Student: The target is a bacterial Ig-like domain-containing protein from Rhodobacterales: MTLKIKQGETLSWSVEDDSGDISGTVIEAALLGNGFYQTLVITPIDLTVGTYEISATDTSGFPTGSLSCDIRYTAGGIVVATDTFYVEVLKGVTRT

The starting nanobody, numbered sequentially along its chain, is: EVQLVESGGGLVQAGGSLRLSCVASGITVSGREMAWYRQPPGNERDWVATITAKRTFYADSVKGRFTVSRDNAKNTLYLQMNSLEPEDTATYYCWDDEYDIWGQGTLVTVSS

Computed backbone of the complex, before any changes:
């Protein structure tokens, strides 16, 4: 999948994990592309049913183009990751 | 031959609900990465939601209002759309990641 934002837009999406209760799992996500690396914020919605939000509130400094993303889970010393997906960053017009 | 066929679009009032269907042939929907996209009139195609083997992902604009599911016995992907807003007006497309195949789309019009 590919998500799209303009520079400066809030990047946000939600995830529903079918494992049910993931409250004991460390969840991490990051963006990588062309010398740019940025960790993303994980906000619980209800971890007992596997729901959370992934976001970045300040994307004004993000490079334009395609950034790679995955989600990493750590539980009981075991680390797994999702397949890579993408965030396409478009040039914004309106600035603050 | 892999085909995706969307149906269930129509005219609905704001606040209403609608369920879209995507019937697949040539593939089995179970466990596959599949997605819903939408194209508002005169705009680019936007991501709506993705279902994978273990997870479902939702765009912030539809979070809490839309639900993706699948019925493996009917080989069908669903998009349940609740609390519809005029901004949800678009042609909705079903997509399969592995084959990069799109359906023909189904039009949803939300009137105020």
């Amino acid at each position: 999948m590919t998500l799209k934002i303009k520079q400066g837009e809030t990047l946000s999406w939600s995830v529903e994990d079918d494992s049910g209760d993931i409250s004991g799992t460390v969840i991490e996500a990051a963006l990588l592309g062309n010398g740019f690396y940025q960790t993303l914020v994980i906000t619980p919605i209800d971890l007992t049913v596997g729901t959370y939000e992934i976001s970045a509130t300040d994307t004004s400094g993000f490079p334009t183009g395609s950034l790679s993303c995955d989600i990493r889970y750590t539980a009981g010393g075991i680390v797994v990751a999702t397949d890579t997906f993408y965030v396409e960053v478009l040039k914004g017009v309106t600035r603050t | 031959e892999v085909q995706l066929v969307e149906s269930g679009g129509g005219l609905v009032q704001a606040g209403g609900s609608l369920r879209l269907s995507c019937v697949a042939s040539g593939i089995t929907v179970s466990g596959r990465e599949m997605a819903w996209y939408r194209q508002p009139p005169g705009n680019e195609r936007d991501w709506v939601a993705t279902i994978t083997a273990k997870r479902t992902f939702y765009a912030d604009s539809v979070k809490g209002r839309f639900t993706v599911s699948r019925d493996n016995a009917k080989n069908t992907l669903y998009l349940q759309m609740n609390s519809l807003e005029p901004e949800d007006t678009a042609t909705y497309y079903c997509w399969d990641d592995e084959y990069d195949i799109w359906g023909q789309g189904t039009l949803v019009t939300v009137s105020s």

Tutor: The structures are computed, so every effect on binding is a prediction rather than a measurement.

Student: Could you help me understand how changing lysine 54 to serine and phenylalanine 57 to leucine, both in the binder's CDR2, affects recognition?

Tutor: Predicted recognition suffers badly, and no reliable pose emerges. In the parent, our best design so far, Lys54 makes a backbone hydrogen bond with the target's Asp18, while Phe57 rests against its Met1, Val15 and Ile71. Leucine may fill that greasy patch poorly, but either change could be responsible.

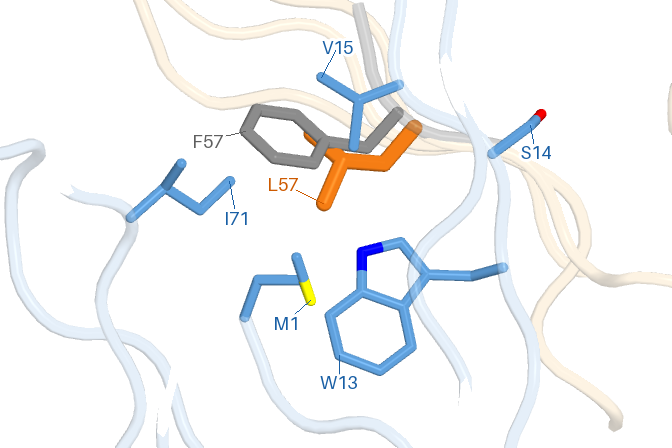
Phenylalanine 57 to leucine near target Met1, Val15 and Ile71, with the old side chain gray, the new one orange and target residues blue. Dashes in these pictures mark polar contacts in a single prediction; only those that persist from model to model count as bonds in the text.

Student: Does changing arginine 55 to isoleucine and phenylalanine 57 to methionine, also in CDR2, cost us anything?

Tutor: No, it gains predicted binding and becomes the parent. Arg55 has a salt bridge to the target's Asp17 and a hydrogen bond to its Tyr73; Ile55 gives up both and lies against Val15, Glu16 and Asp17. Met57 keeps target Met1 and Val15, trading Ile71 for Trp13 and Phe85. Flexible methionine may suit that hydrophobic surface, though the two changes share the credit.

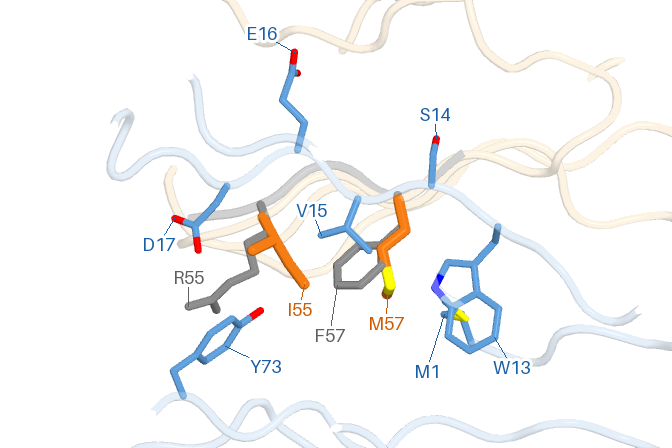
Arginine 55 to isoleucine and phenylalanine 57 to methionine, near target Met1, Trp13, Val15 and Asp17.

Student: Would isoleucine 55 to tryptophan, with its neighbor threonine 56 to valine, compromise the hold?

Tutor: Yes, severely, in the prediction. The parent's Thr56 hydrogen-bonds backbone to backbone with target Glu16, but this variant has no trustworthy pose to compare. Tryptophan may be too bulky for the space beside the target's Val15.

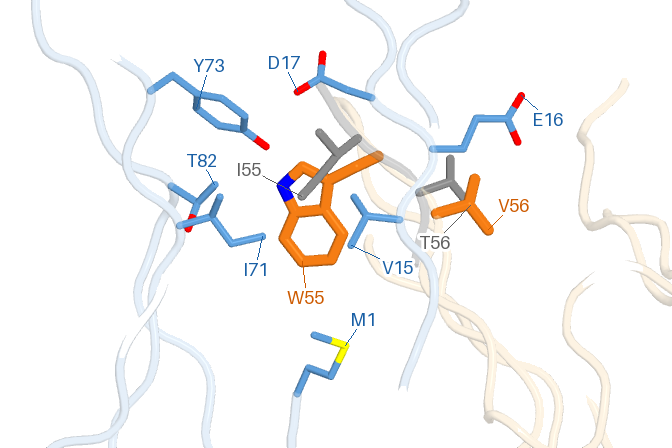
Isoleucine 55 to tryptophan and threonine 56 to valine, near target Val15, Glu16 and Asp17.

Student: Say we engineer in isoleucine 55 to leucine, again with threonine 56 to valine. Gain, loss or no real change?

Tutor: A predicted loss. Leu55 touches the target's Val15 and Asp17 but no longer Glu16, and the binder's framework Glu44 loses its salt bridge to target Lys4. Val56 keeps the backbone bond. Since valine allows a pose here, tryptophan looks like the main trouble in the previous round.

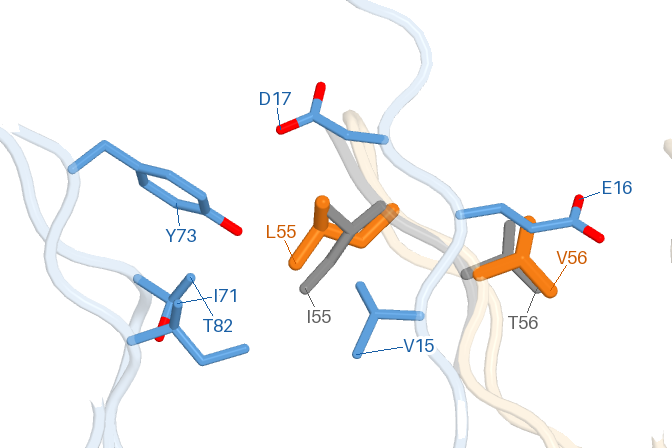
Isoleucine 55 to leucine and threonine 56 to valine, near target Val15, Glu16 and Asp17.

Student: How is recognition affected by methionine 57 to glutamate, plus aspartate 97 to serine in CDR3?

Tutor: It is predicted to fall sharply, with no dependable pose. The binder's Asp97 only grazes target Met1, whereas Met57 nestles among Met1, Trp13, Val15 and Phe85. Burying a charge there is the likelier problem, though this pair cannot establish that.

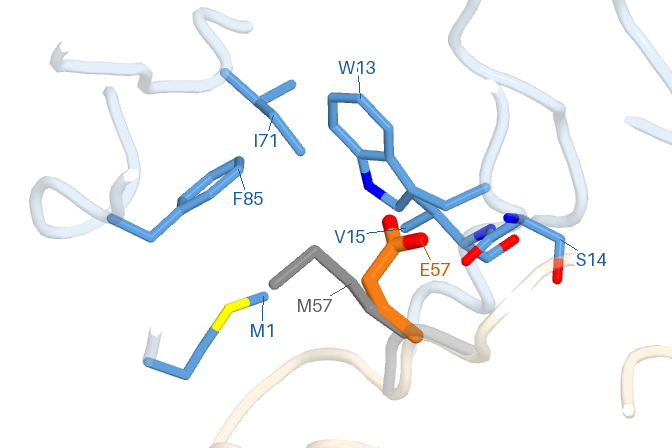
Methionine 57 to glutamate, overlaid on the parent's pose near target Met1, Trp13, Val15 and Phe85.

Student: Is there a cost to changing only isoleucine 55 to valine?

Tutor: Yes, modeled binding drops. Val55 still meets the target's Val15 and Asp17, but exchanges Glu16 for Thr82. Valine has the same branching with one carbon fewer, so it probably fills the site less well.

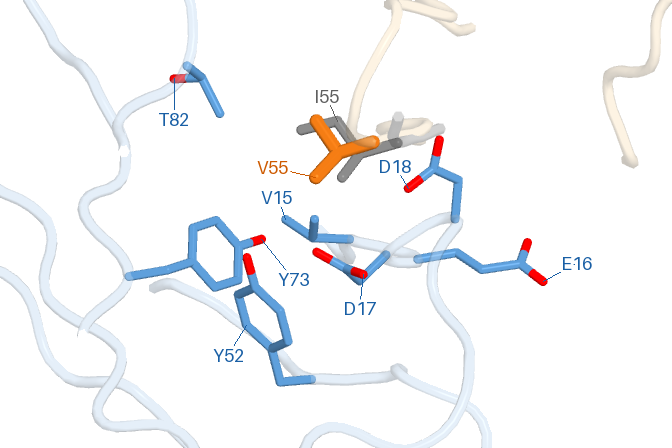
Isoleucine 55 to valine, near target Val15, Glu16, Asp17 and Thr82.

Student: Would isoleucine 55 to valine weaken the hold if paired with tyrosine 58 to phenylalanine in CDR2?

Tutor: Unlikely; the predicted hold stays about the same, and we keep the parent. Phe58 preserves tyrosine's backbone bond to target Ser14, and Val55 sits as it did last round. Elsewhere, the binder's Asp60 gains a hydrogen bond to target Ser12, while its Glu44 loses the Lys4 bridge and its Met57 leaves Val15. Given the result for valine alone, phenylalanine seems to compensate, perhaps through small shifts across the interface.

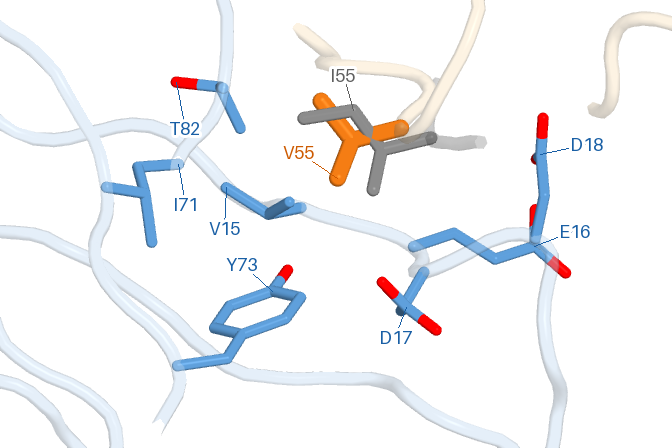
Isoleucine 55 to valine, near target Val15, Asp17 and Thr82.

Student: Suppose we change isoleucine 55 to methionine and tyrosine 58 to methionine. Gain, loss or neither?

Tutor: A loss is predicted. Met55 reaches the target's Val15 and Thr82 but lets go of Glu16 and Asp17. Met58 retains the backbone bond to Ser14. Either the altered packing or the missing aromatic ring could matter.

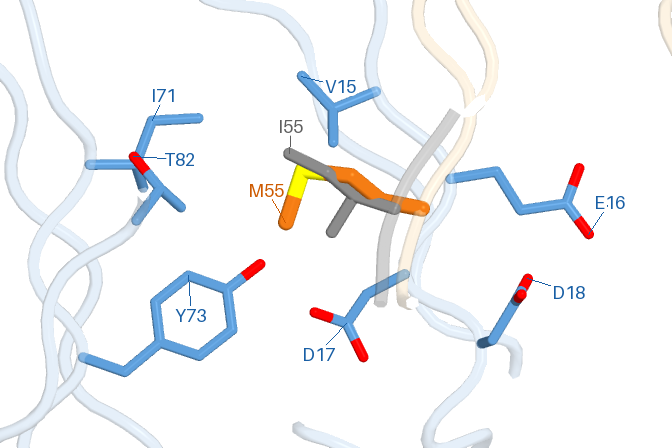
Isoleucine 55 to methionine, near target Val15, Glu16, Asp17 and Thr82.

Student: What do tyrosine 58 to arginine and aspartate 97 to tyrosine do to recognition?

Tutor: It suffers greatly in the model. Yet Arg58 keeps the backbone bond with target Ser14, and Tyr97, like the aspartate, just brushes target Met1. The contacts don't explain this one.

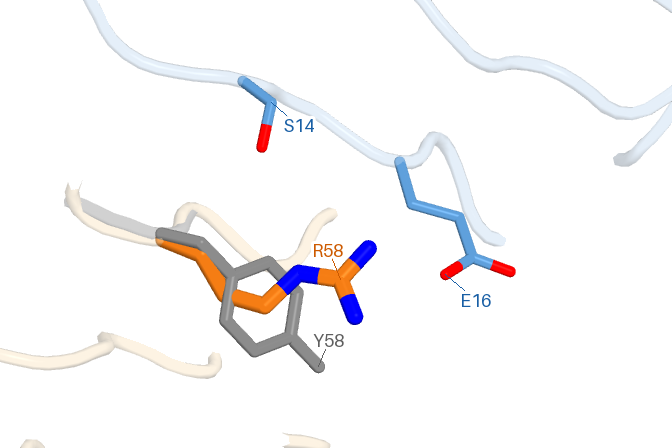
Tyrosine 58 to arginine, near target Ser14 and Glu16.

Student: Do we give up any binding with alanine 53 to glycine in CDR2, plus isoleucine 55 to methionine?

Tutor: Yes, a great deal of predicted binding. Ala53 lightly touches target Asp18, while glycine makes no lasting contact. Met55 lies against the target's Val15, Asp17 and Thr82, missing Glu16. Glycine might loosen the loop, but its effect isn't isolated.

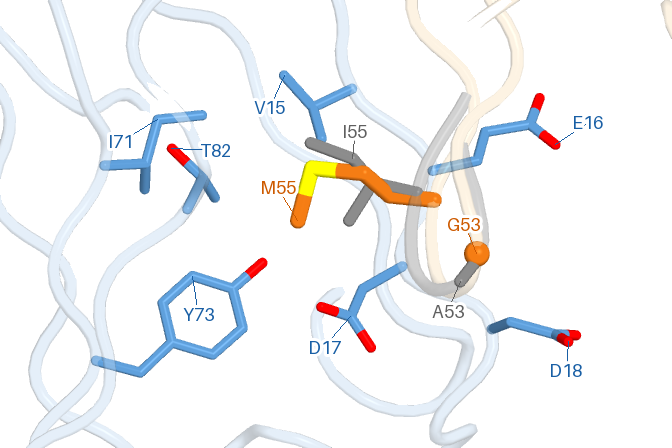
Isoleucine 55 to methionine and alanine 53 to glycine, near target Val15, Asp17 and Asp18.

Student: Is isoleucine 55 to lysine likely to compromise the hold?

Tutor: Yes, the computed hold is far weaker. Lys55 forms a salt bridge with target Asp17 and touches Val15, Tyr73 and Thr82, but loses Glu16, and the binder's Met57 parts from target Phe85. The bridge may not repay the cost of stripping water from a charged group.

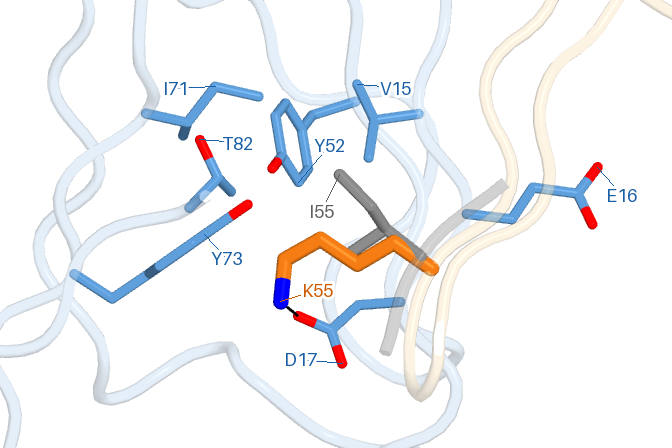
Isoleucine 55 to lysine, near target Val15, Asp17, Tyr73 and Thr82.

Student: Say we combine isoleucine 55 to lysine with methionine 57 to tryptophan. Which way does binding go?

Tutor: Down in the prediction, though less than with lysine alone. Lys55 again bridges to target Asp17. Trp57 gives up methionine's contact with Trp13 but covers the target's Met1, Val15, Ile71, Thr82 and Phe85. Its broad ring apparently recovers some ground, suggesting that this patch has room for a large hydrophobic group.

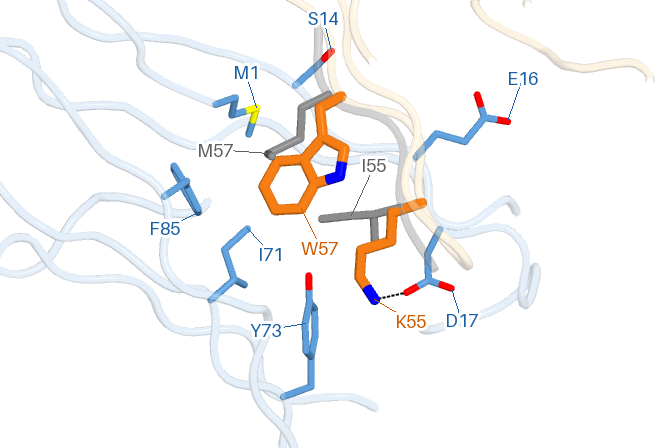
Methionine 57 to tryptophan and isoleucine 55 to lysine, near target Met1, Asp17, Ile71 and Phe85.

Student: How does recognition respond to lysine 54 to arginine?

Tutor: Predicted recognition improves, making this the parent. Arg54 keeps the backbone bond to target Asp18 and adds packing against Asp17 and Tyr73, a salt bridge with Asp17 and a hydrogen bond to Ser19. Its long reach and flat, charged tip probably let it engage the aspartate while Ile55 keeps the neighboring site nonpolar.

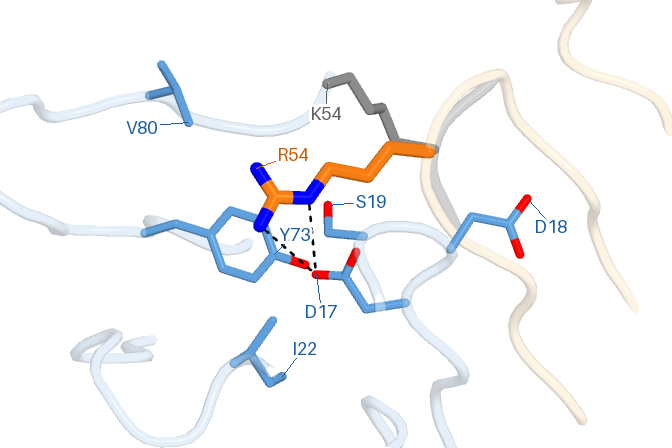
Lysine 54 to arginine, near target Asp17, Asp18, Ser19 and Tyr73.

Student: Do we pay anything for glutamate 33 to methionine in CDR1, with threonine 56 to lysine?

Tutor: No, modeled binding rises, and both changes carry forward. Glu33 sits near the target's similarly charged Asp83; Met33 removes that likely repulsion and rests against it. Lys56 retains the backbone bond to target Glu16, lies along Glu16 and Asp18, and forms a salt bridge with Asp18. The binder's Ile55 also picks up target Thr82. Both changes suit an acidic surface, and their contributions can't be separated.

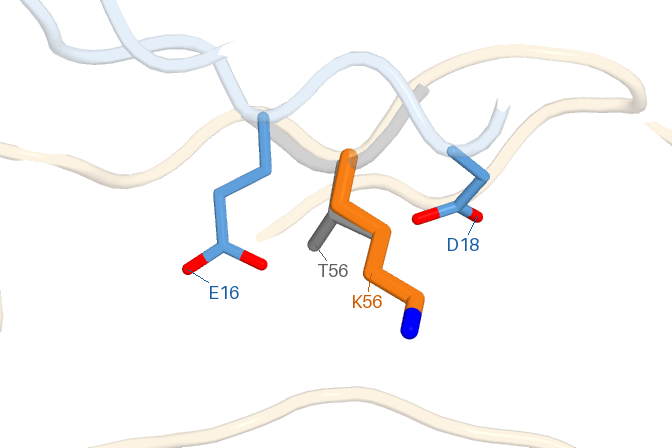
Threonine 56 to lysine, near target Glu16 and Asp18.

Student: Would lysine 56 to threonine, with methionine 57 to isoleucine, loosen the hold?

Tutor: Yes, by a wide predicted margin. Thr56 keeps only the backbone bond, giving up the packing and the bridge to target Asp18. Ile57 keeps the target's Trp13, Val15 and Phe85 but swaps Met1 for Leu3. The binder's Trp47 also leaves Met1 and its Glu44 loses Lys4, so despite new hydrogen bonds to target Ser12 and Glu16, it may be seated less well.

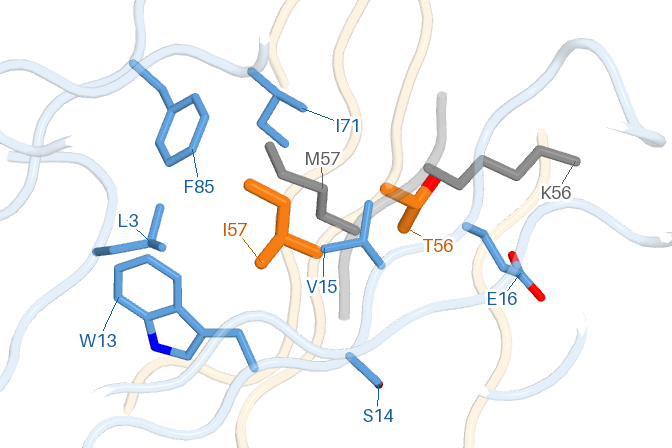
Methionine 57 to isoleucine and lysine 56 to threonine, near target Leu3, Trp13, Glu16 and Phe85.

Student: Suppose we put in arginine 54 to tyrosine. Gain, loss or no real change?

Tutor: The model gives a loss. Tyr54 holds the backbone bond to target Asp18, but the Asp17 bridge and the packing against Asp17 and Tyr73 disappear. The binder's Ile55 and Lys56 also lose packing on target Thr82 and Asp18, respectively. A neutral ring seems a poor replacement for a positive charge here.

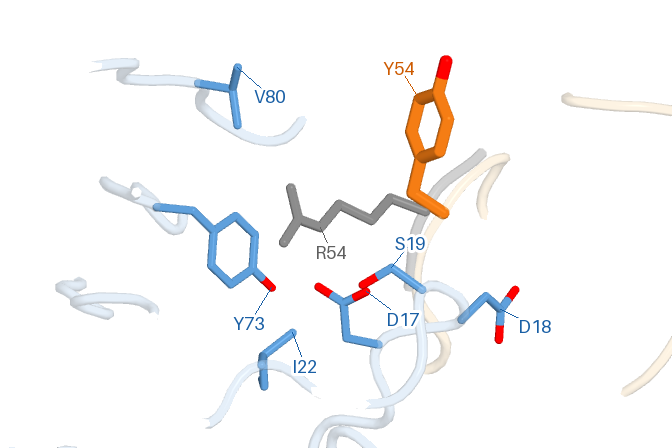
Arginine 54 to tyrosine, near target Asp17, Asp18 and Tyr73.

Student: What happens to recognition with methionine 57 to glutamate and tyrosine 58 to proline?

Tutor: It is predicted to suffer heavily, with no credible pose. Glutamate again brings a charge to the hydrophobic patch Met57 occupies. Proline lacks an amide hydrogen and constrains the chain, so it could disrupt the backbone pairing with target Ser14. Either might be enough.

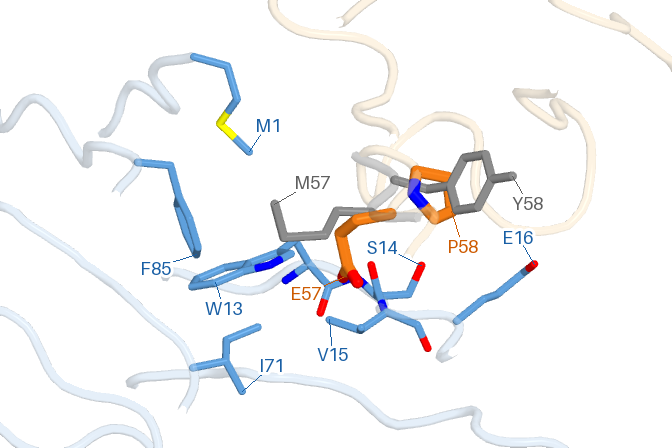
Methionine 57 to glutamate and tyrosine 58 to proline, overlaid on the parent's pose near target Ser14, Val15 and Phe85.

Student: Do arginine 54 to lysine and lysine 56 to threonine cost us binding?

Tutor: Yes, predicted binding declines. In this setting Lys54 reproduces arginine's contacts, including the bridge to target Asp17, and adds a hydrogen bond to Ser19. Thr56 loses the packing on target Glu16 and Asp18 and the Asp18 bridge. That points toward position 56, without clearing the other change.

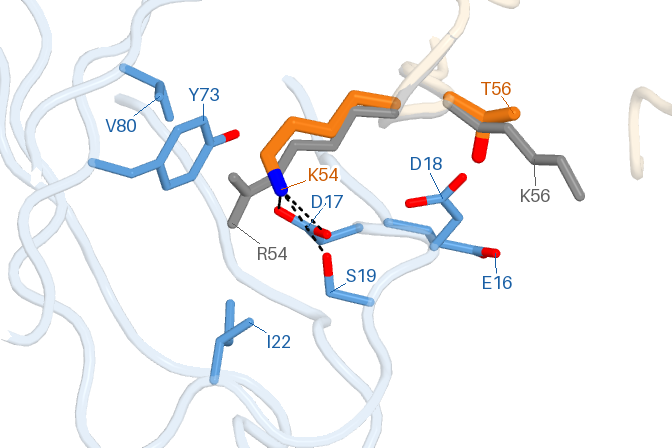
Arginine 54 to lysine and lysine 56 to threonine, near target Glu16, Asp17 and Asp18.

Student: Which design comes out best overall?

Tutor: The one with Met33, Arg54, Ile55, Lys56 and Met57. It has a confidently modeled interface and is predicted to bind far better than the start: EVQLVESGGGLVQAGGSLRLSCVASGITVSGRMMAWYRQPPGNERDWVATITARIKMYADSVKGRFTVSRDNAKNTLYLQMNSLEPEDTATYYCWDDEYDIWGQGTLVTVSS

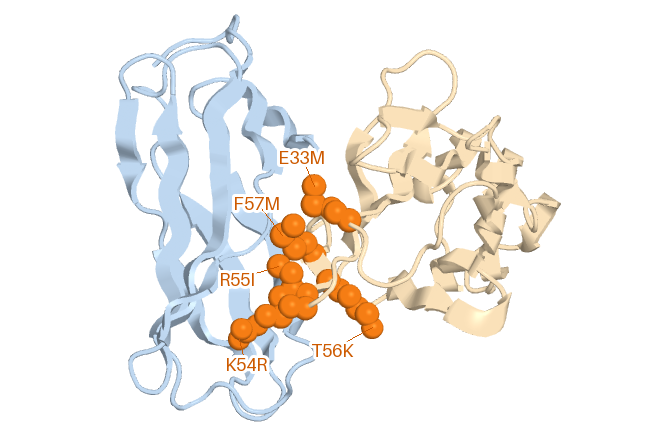
The whole final complex, with the target pale blue, the binder pale orange and side chains that differ from the start as orange spheres.

Student: So what does this target want from a binder?

Tutor: The predictions favor a CDR2 that runs along the target's strand, with binder positions 54, 56 and 58 making backbone bonds to Asp18, Glu16 and Ser14. They favor positive side chains at 54 and 56, arginine reaching target Asp17 and lysine reaching Asp18. Between them, isoleucine does best at 55, against target Val15. Position 57 wants a sizable hydrophobic group such as methionine for the target's Met1, Trp13, Val15 and Phe85, and 58 does well with tyrosine or phenylalanine. Neutral methionine at 33 appears to suit target Asp83. The framework lends support, with Trp47 on the target's Met1, Leu3 and Trp13, and Glu44 bridging to its Lys4.

The predictions argue against lysine or tryptophan at 55 and tyrosine at 54. Glutamate at 57, glycine at 53, and proline or arginine at 58 also look risky, although each appears only alongside another change.